A tryptophan lies on a strand of the target, a ricin B lectin domain-containing protein from an unclassified Faecalibacterium, with its broad ring available to a partner. Here a 71-residue minibinder is mutated against the surrounding site.

Target sequence: MFTHYSLDTLLGHSLTAIGRAADLVWWIFDVDGAEYSLHTQCTFRVLHDGEAVLSRSDIYCIRDDKPLGRDNSWFDYDVAELAPLLPAKVVSIECSEMNDLTICTENGLLIEIWAAESPEHEQWRFFRHIPKSDDPHLVAYGNYLDCE

Starting binder: MLKEKIKKLKEKVKEDFDPEDYDEAAQEIVEDYQGDDLFDDFEESIEDLPKSQRYILLVVFQVAKRIVENR

Predicted starting complex, target first:
């Protein structure tokens, strides 16, 4: 019985949006009209055709003299530069034994997410966006993967 | 008033709540934020919501806490 979501659900469907709230990064996918979300709080890198185009550290590279806000980091600039490549069809997604994620899109994006934070901290979470749901989320820690 | 903002957020999340709204909602909380104990009361105040809605509001409060800590 399938009471939890599998990452394979994303195969053949599109990454439609990337953004952040503070230093939480969200990745939105459309699966036949249903919205799925990947929320990451760990190290990541995005390559396009082999060149680095976005990384977690860009969040902390502030473009003005203010504390980190909604749109004042290099992450925000780089995401805006990536927007024309979205939607991007997912052609592969793999989760390693260490809960590292690798997502490839048809148009040449390679998304690498490393569960590199302290093992007891939530690294990433994958779930279907359903406003009134008790469905479990797939939640990754550094040393185990849980269906919460 | 933060209590009223939490009540409004609980109603908004029942209809739908996009990730793009997290920062705006968090900023409104930060404007009324007076310290540490509110987050504990907040978790109890949303226990009646489905898991999906509780998580979204916890994210908003996590974001608000980050904003305050970075000032």

Every structure and every verdict on binding below comes from computation, not measurement. Initially, the binder's second helix meets target Trp26, Ala21 and Arg70, while its fourth runs from the loop around target Ser133 to target Asp23. Each design is built on and compared with the best so far, called the reference. Mutated residues are always the binder's, and the partners they touch are the target's.

What happens on changing proline 19, which rests on target Trp26, to isoleucine? Predicted binding is weaker. Ile19 reaches Ile28 as well, but binder Asp16, Glu20 and Tyr22 lose contacts, suggesting that the branched side chain unsettles its neighbours.

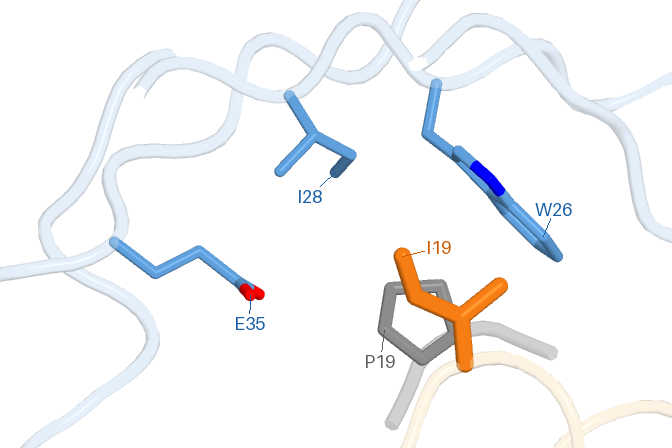
Proline 19 to isoleucine, with the old side chain gray, the new one orange, and target Trp26, Ile28 and Glu35 blue. The close-ups each come from a single predicted structure, whose polar contacts are dashed; the description keeps to bonds found in a majority of the models.

How about lysine 14 to valine with lysine 51 to histidine? Lys14 grazes target Lys132, while Lys51 lies against Asp134 and Glu148. The design is predicted to bind more weakly. His51 adds contact with Pro136 and His137 but leaves Glu148. Losing a positive charge in this acidic patch may be the cost, though the mutations are not separated.

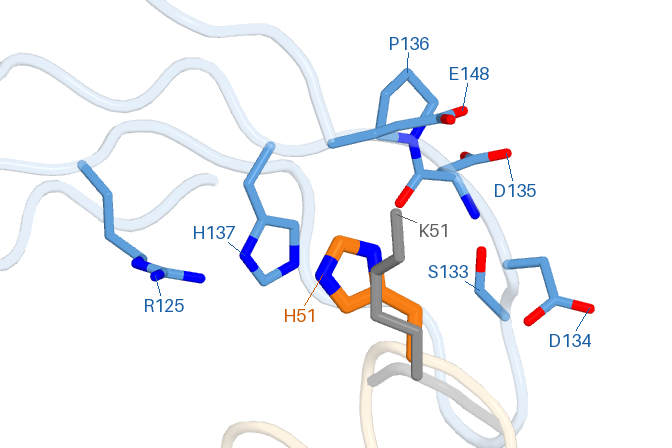
Lysine 51 to histidine, near target Asp134, Pro136, His137 and Glu148.

What follows from aspartate 23 to glutamate with lysine 51 to glycine? Asp23 touches target Ala21, Arg70 and the Ala22 backbone, and Lys51 reaches Glu148. Predicted binding is about the same, and the reference stays. Glu23 keeps the Ala22 and Arg70 contacts, while Gly51 retains only a backbone hydrogen bond to Asp134. The mutations could each be neutral or could cancel out.

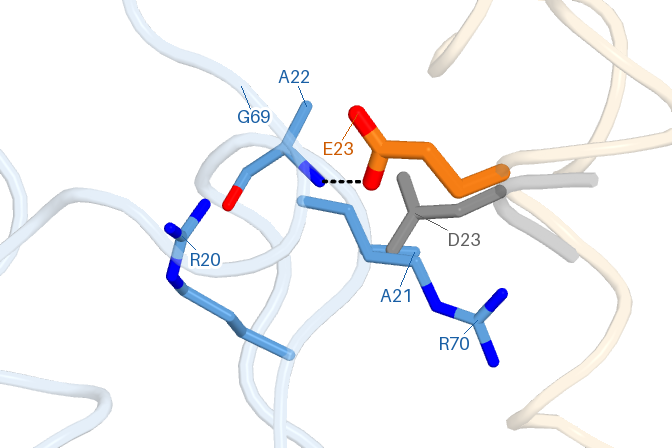
Aspartate 23 to glutamate, near target Ala21, Ala22 and Arg70.

What does proline 50 to lysine do, in a binder loop that leans on target Lys132? It is predicted to be harmful. No reliable pose emerges, so lost loop stiffness and repulsion between the lysines are only possibilities.

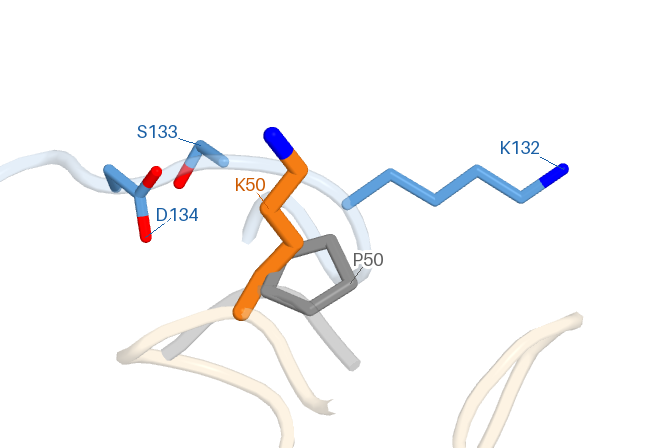
Proline 50 to lysine, with target Lys132, Ser133 and Asp134.

How does tyrosine 55 to serine fare? From the fourth helix, Tyr55 hydrogen-bonds to target His39 and nestles against Arg125, Phe127 and His137. Predicted binding weakens. Ser55 merely brushes Arg125, and is probably too short to fill the space left by the ring.

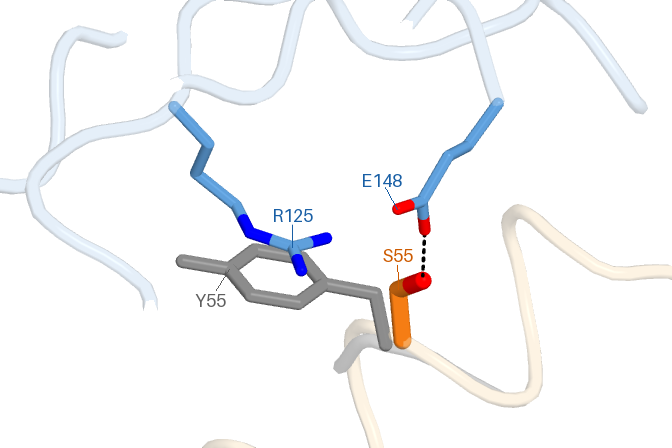
Tyrosine 55 to serine, with the old binder laid onto the new pose beside target Arg125 and Glu148.

Does it matter if glutamine 53, hydrogen-bonded to the backbone of target Pro131, changes to glutamate? The mutation is predicted to be harmless, but is not kept. Glu53 lies against Lys132 and bonds to that backbone instead, apparently an even trade.

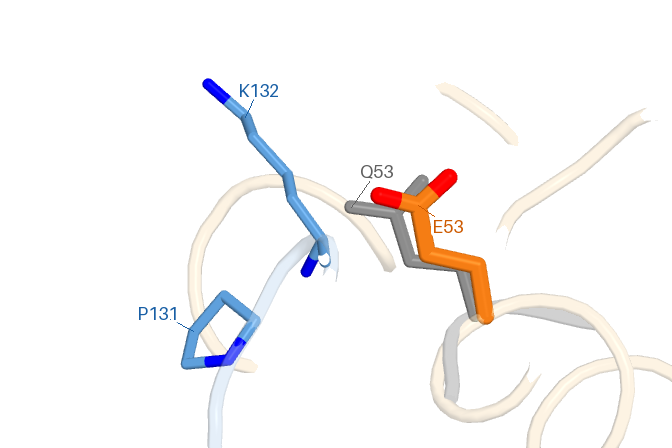
Glutamine 53 to glutamate, beside target Pro131 and Lys132.

What about serine 52 to histidine? Near the start of the fourth helix, Ser52 hydrogen-bonds to the target backbone at Ile130, Pro131 and Ser133. This design is predicted to bind more tightly and becomes the reference. His52 settles against Phe127, His129, Ile130 and Pro131 and hydrogen-bonds to His129. Its ring likely covers more surface while still offering a polar partner.

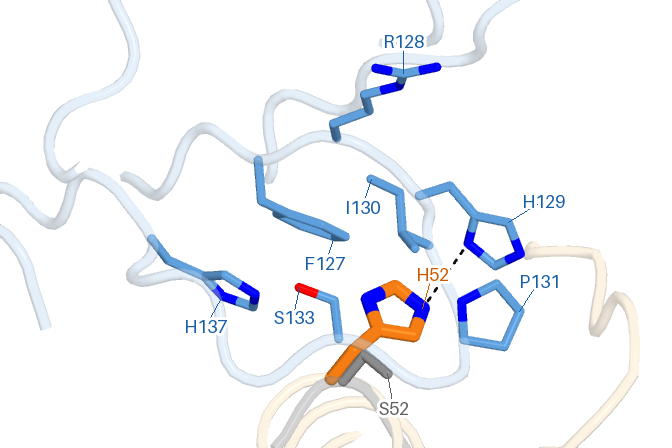
Serine 52 to histidine, among target Phe127, His129, Ile130 and Pro131.

With His52 in place, what comes of glutamate 20 to methionine and lysine 51 to alanine? Glu20 touches target Trp26, and Lys51 now spans Asp134, Asp135, Pro136 and Glu148. The pair is predicted to be harmful. Met20 stays on Trp26, whereas Ala51 keeps its backbone bonds but rests only on Asp134. That shorter reach is a plausible cause, although methionine may contribute.

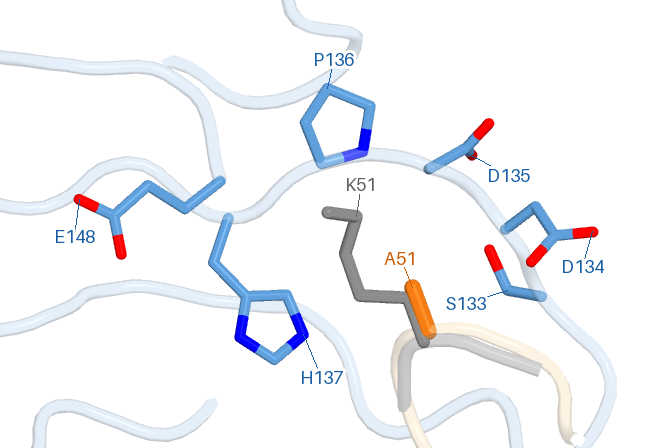
Lysine 51 to alanine, near target Asp134, Asp135, Pro136 and Glu148.

How does the site respond to proline 19 to phenylalanine, where the proline now touches target Trp26 and Ile28? Predicted binding is far weaker. Phe19 keeps both and adds Ala17, yet binder Asp16 loses its bond to target His129 and binder Glu20 leaves Trp26. The bulky nonpolar ring may displace its neighbours.

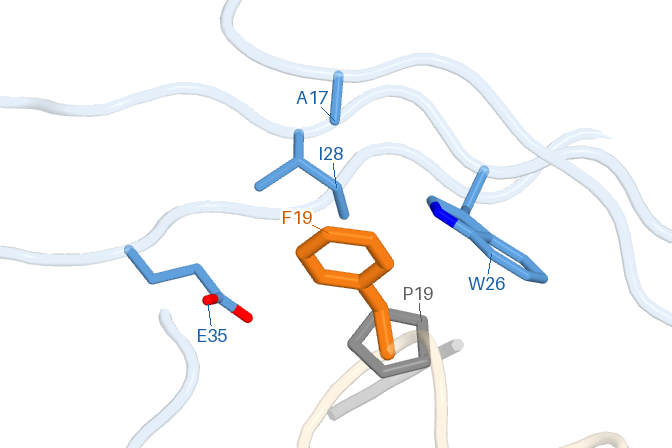
Proline 19 to phenylalanine, with target Ala17, Trp26 and Ile28.

What if aspartate 23, lying against target Ala21 and Arg70, changes to alanine? The binder is predicted to bind more weakly. Ala23 keeps Ala21 but no longer meets Arg70, so a methyl group probably offers too little reach or polarity here.

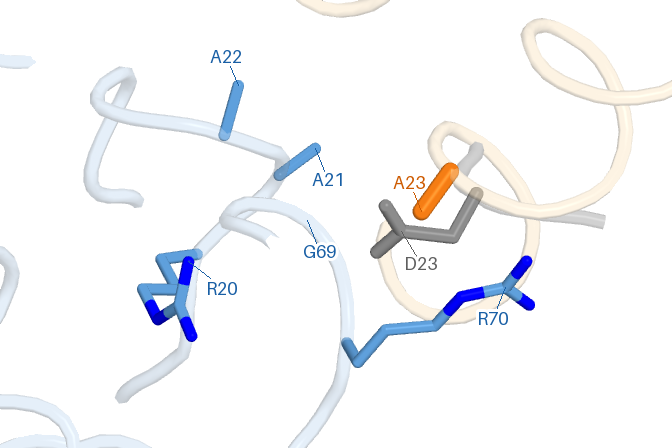
Aspartate 23 to alanine, near target Ala21, Ala22 and Arg70.

What is the effect of glutamate 15 to glutamine with tyrosine 22 to glutamine? Glu15 only skims target Pro131, while Tyr22 sits against Ala21, Trp26 and His39. Predicted binding is much weaker, and the binder cannot be placed with confidence. Loss of the aromatic ring is the likelier cause, though it is not isolated.

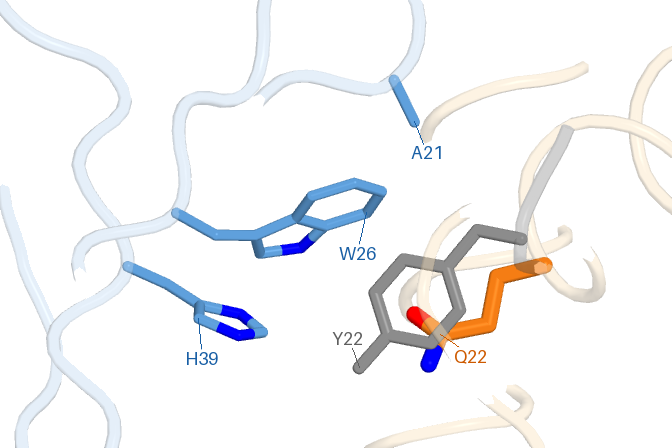
Tyrosine 22 to glutamine, with target Ala21, Trp26 and His39.

And tyrosine 22 to glutamate with glutamate 24 to glutamine? Tyr22 has the same partners, and Glu24 hardly reaches target Arg70. This design is predicted to bind far more weakly, again without a trustworthy pose. Both this pair and the previous one remove Tyr22, which strengthens the suspicion that its ring anchors the second helix.

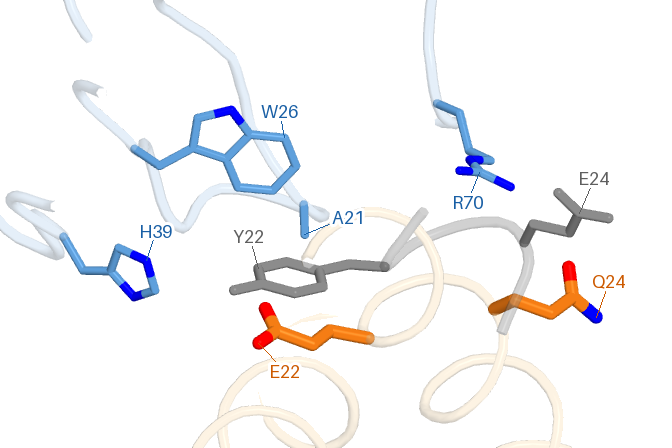
Tyrosine 22 to glutamate and glutamate 24 to glutamine, with target Ala21, Trp26, His39 and Arg70.

Where do aspartate 23 to glutamine and valine 63 to serine lead? Asp23 contacts target Ala21 and Arg70, and Val63, on the fourth helix, touches Ala21 and Ala22. Predicted binding is stronger, and both mutations join the reference. Gln23 hydrogen-bonds to the backbone of Ala22 and Gly69, and Ser63 to that of Ala21. Neutral polar side chains seem to suit this accessible backbone, but neither mutation can take the credit alone.

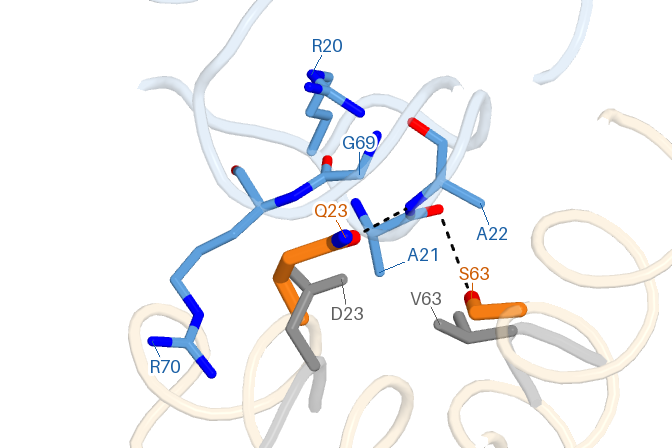
Aspartate 23 to glutamine and valine 63 to serine, around target Ala21, Ala22, Gly69 and Arg70.

What does glutamate 24 to glutamine do by itself, given the glutamate's faint contact with target Arg70? Predicted binding is essentially unchanged, so the reference stands. Gln24 has no lasting partner. This points further to Tyr22 as the important loss in the earlier pairing.

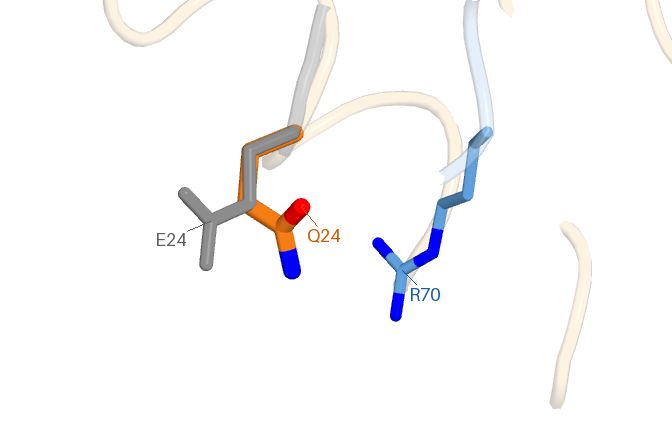
Glutamate 24 to glutamine, near target Arg70.

How does proline 19 to histidine turn out? Pro19 lies on target Trp26 and Ile28, with its backbone now hydrogen-bonded to Trp26. The mutation is predicted to be helpful and is carried forward. His19 still touches both and hydrogen-bonds to target His39 as the binder shifts position. Isoleucine and phenylalanine side chains cannot make that bond, which may explain the difference, although they were tried on earlier references.

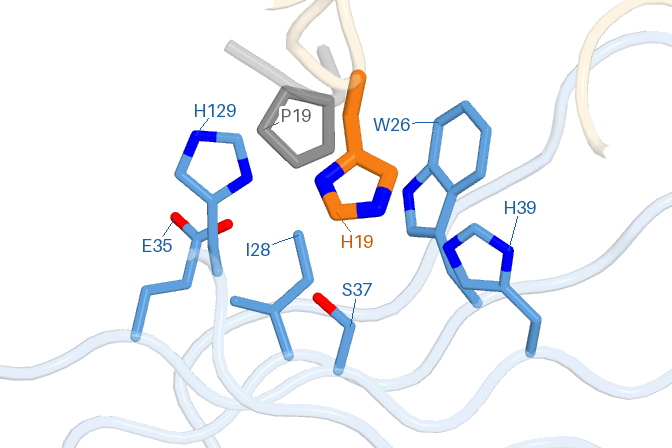
Proline 19 to histidine, with target Trp26, Ile28 and His39.

What results from glutamine 27 to glutamate with valine 30 to alanine? Further along the second helix, Gln27 rests on target Arg70 and Val30 grazes Leu68. Weaker binding is predicted. Glu27 forms a salt bridge with Arg70, and Ala30 has no stable contact. The binder moves, separating its Tyr22 from target Trp26 and breaking the bond from its His19 to target His39, losses that may outweigh the bridge.

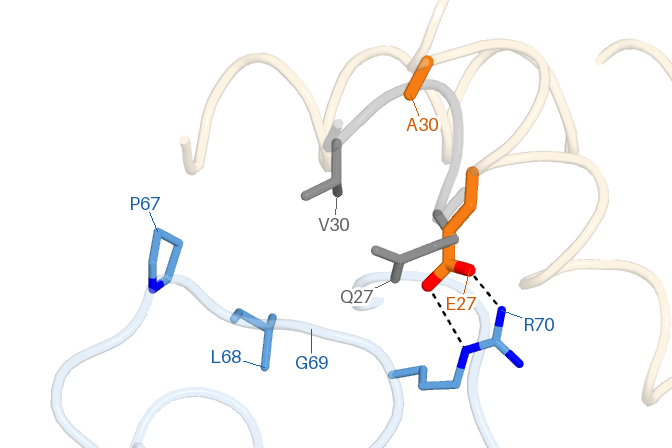
Glutamine 27 to glutamate and valine 30 to alanine, beside target Leu68 and Arg70.

What happens with glutamine 27 to glutamate alone, at that same contact with target Arg70? It too is predicted to be harmful. The salt bridge forms, the pose changes, and binder His19 again loses its bond to target His39. The glutamate is thus sufficient, perhaps because the charge pair draws the helix away from better contacts.

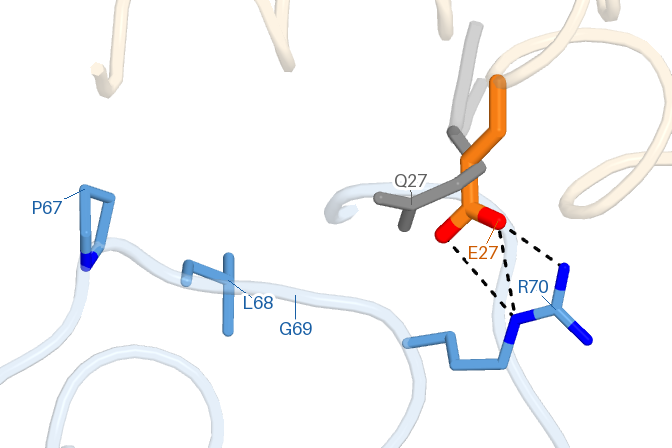
Glutamine 27 to glutamate, beside target Leu68, Gly69 and Arg70.

What about isoleucine 56 to glutamine, at a fourth-helix position with no persistent target contact? Predicted binding holds about level, and the reference is retained. Gln56 finds no steady partner either. The bond from binder His19 to target His39 disappears here too, so its loss alone cannot explain the results at position 27.

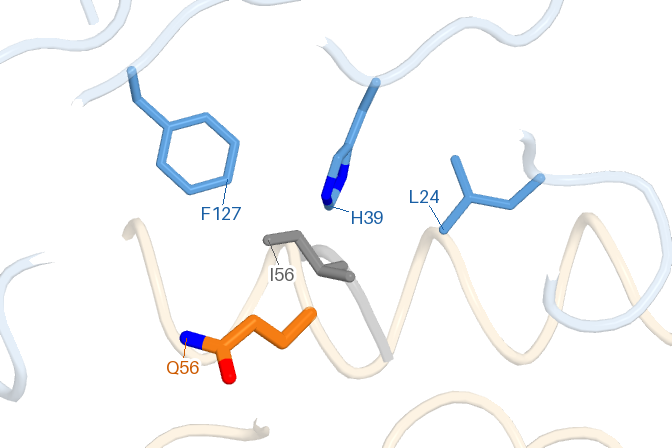
Isoleucine 56 to glutamine, with target Leu24, His39 and Phe127.

How does glutamine 27 to glutamate fare alongside valine 68 to alanine? Gln27 leans on target Arg70, while Val68, on the fourth helix, has no regular partner. The design is predicted to bind more weakly. Glu27 bridges to Arg70, Ala68 stays clear, and binder His52 and Tyr55 change contacts. Since the glutamate gives this outcome alone, it is the likely cause.

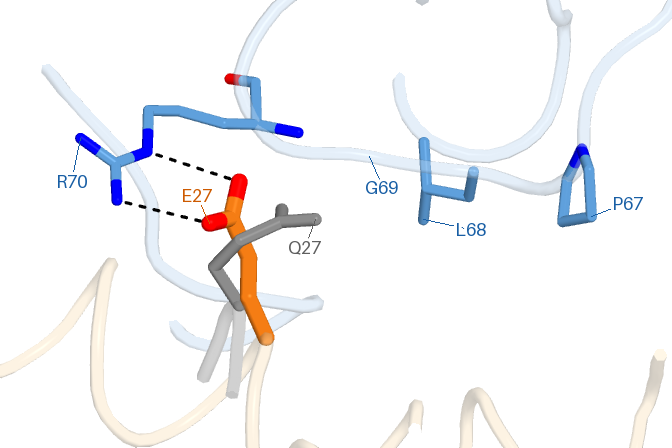
Glutamine 27 to glutamate, with target Pro67, Leu68, Gly69 and Arg70.

The best design overall carries proline 19 to histidine, aspartate 23 to glutamine, serine 52 to histidine and valine 63 to serine. It is predicted to bind far more tightly than the starting binder, with a confidently modelled interface.

Final sequence: MLKEKIKKLKEKVKEDFDHEDYQEAAQEIVEDYQGDDLFDDFEESIEDLPKHQRYILLVVFQSAKRIVENR

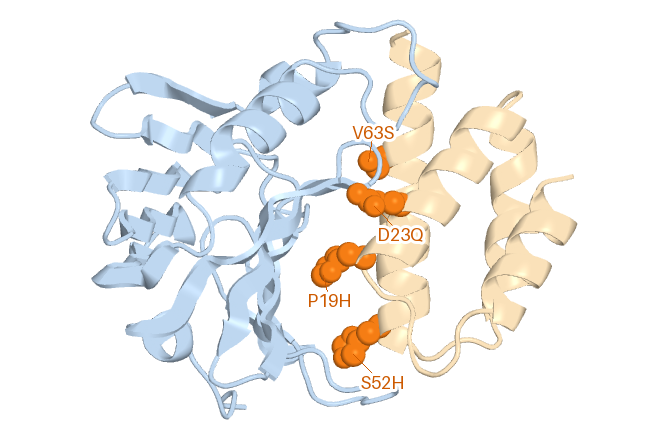
The final complex, with the target pale blue, the binder pale orange, and side chains that differ from the start as orange spheres.

On the binder's second helix, the predictions favor rings against target Trp26: a tyrosine at position 22, and at 19 a histidine that can both pack and hydrogen-bond. They also favor the neutral polar pair of binder Gln23 and Ser63 near target Ala21. In the final pose Gln23 bonds to the backbone of target Arg20, while Ser63 is no longer among the steady contacts. Binder position 27 does better with glutamine than glutamate, despite facing an arginine.

Around the fourth helix, the predictions favor keeping binder Pro50, a long positive Lys51 toward target Glu148, and the aromatic Tyr55 against target Arg125. Position 52 suits a histidine, which ends up beside target Asp134 and His137. Binder Val59 and Ile67 add nonpolar packing and Arg66 forms a salt bridge with target Asp23, though these positions are untested. The things to avoid are large, purely nonpolar side chains at 19, alanine at 23, removal of either interface tyrosine, and trusting a new salt bridge without checking what moves around it.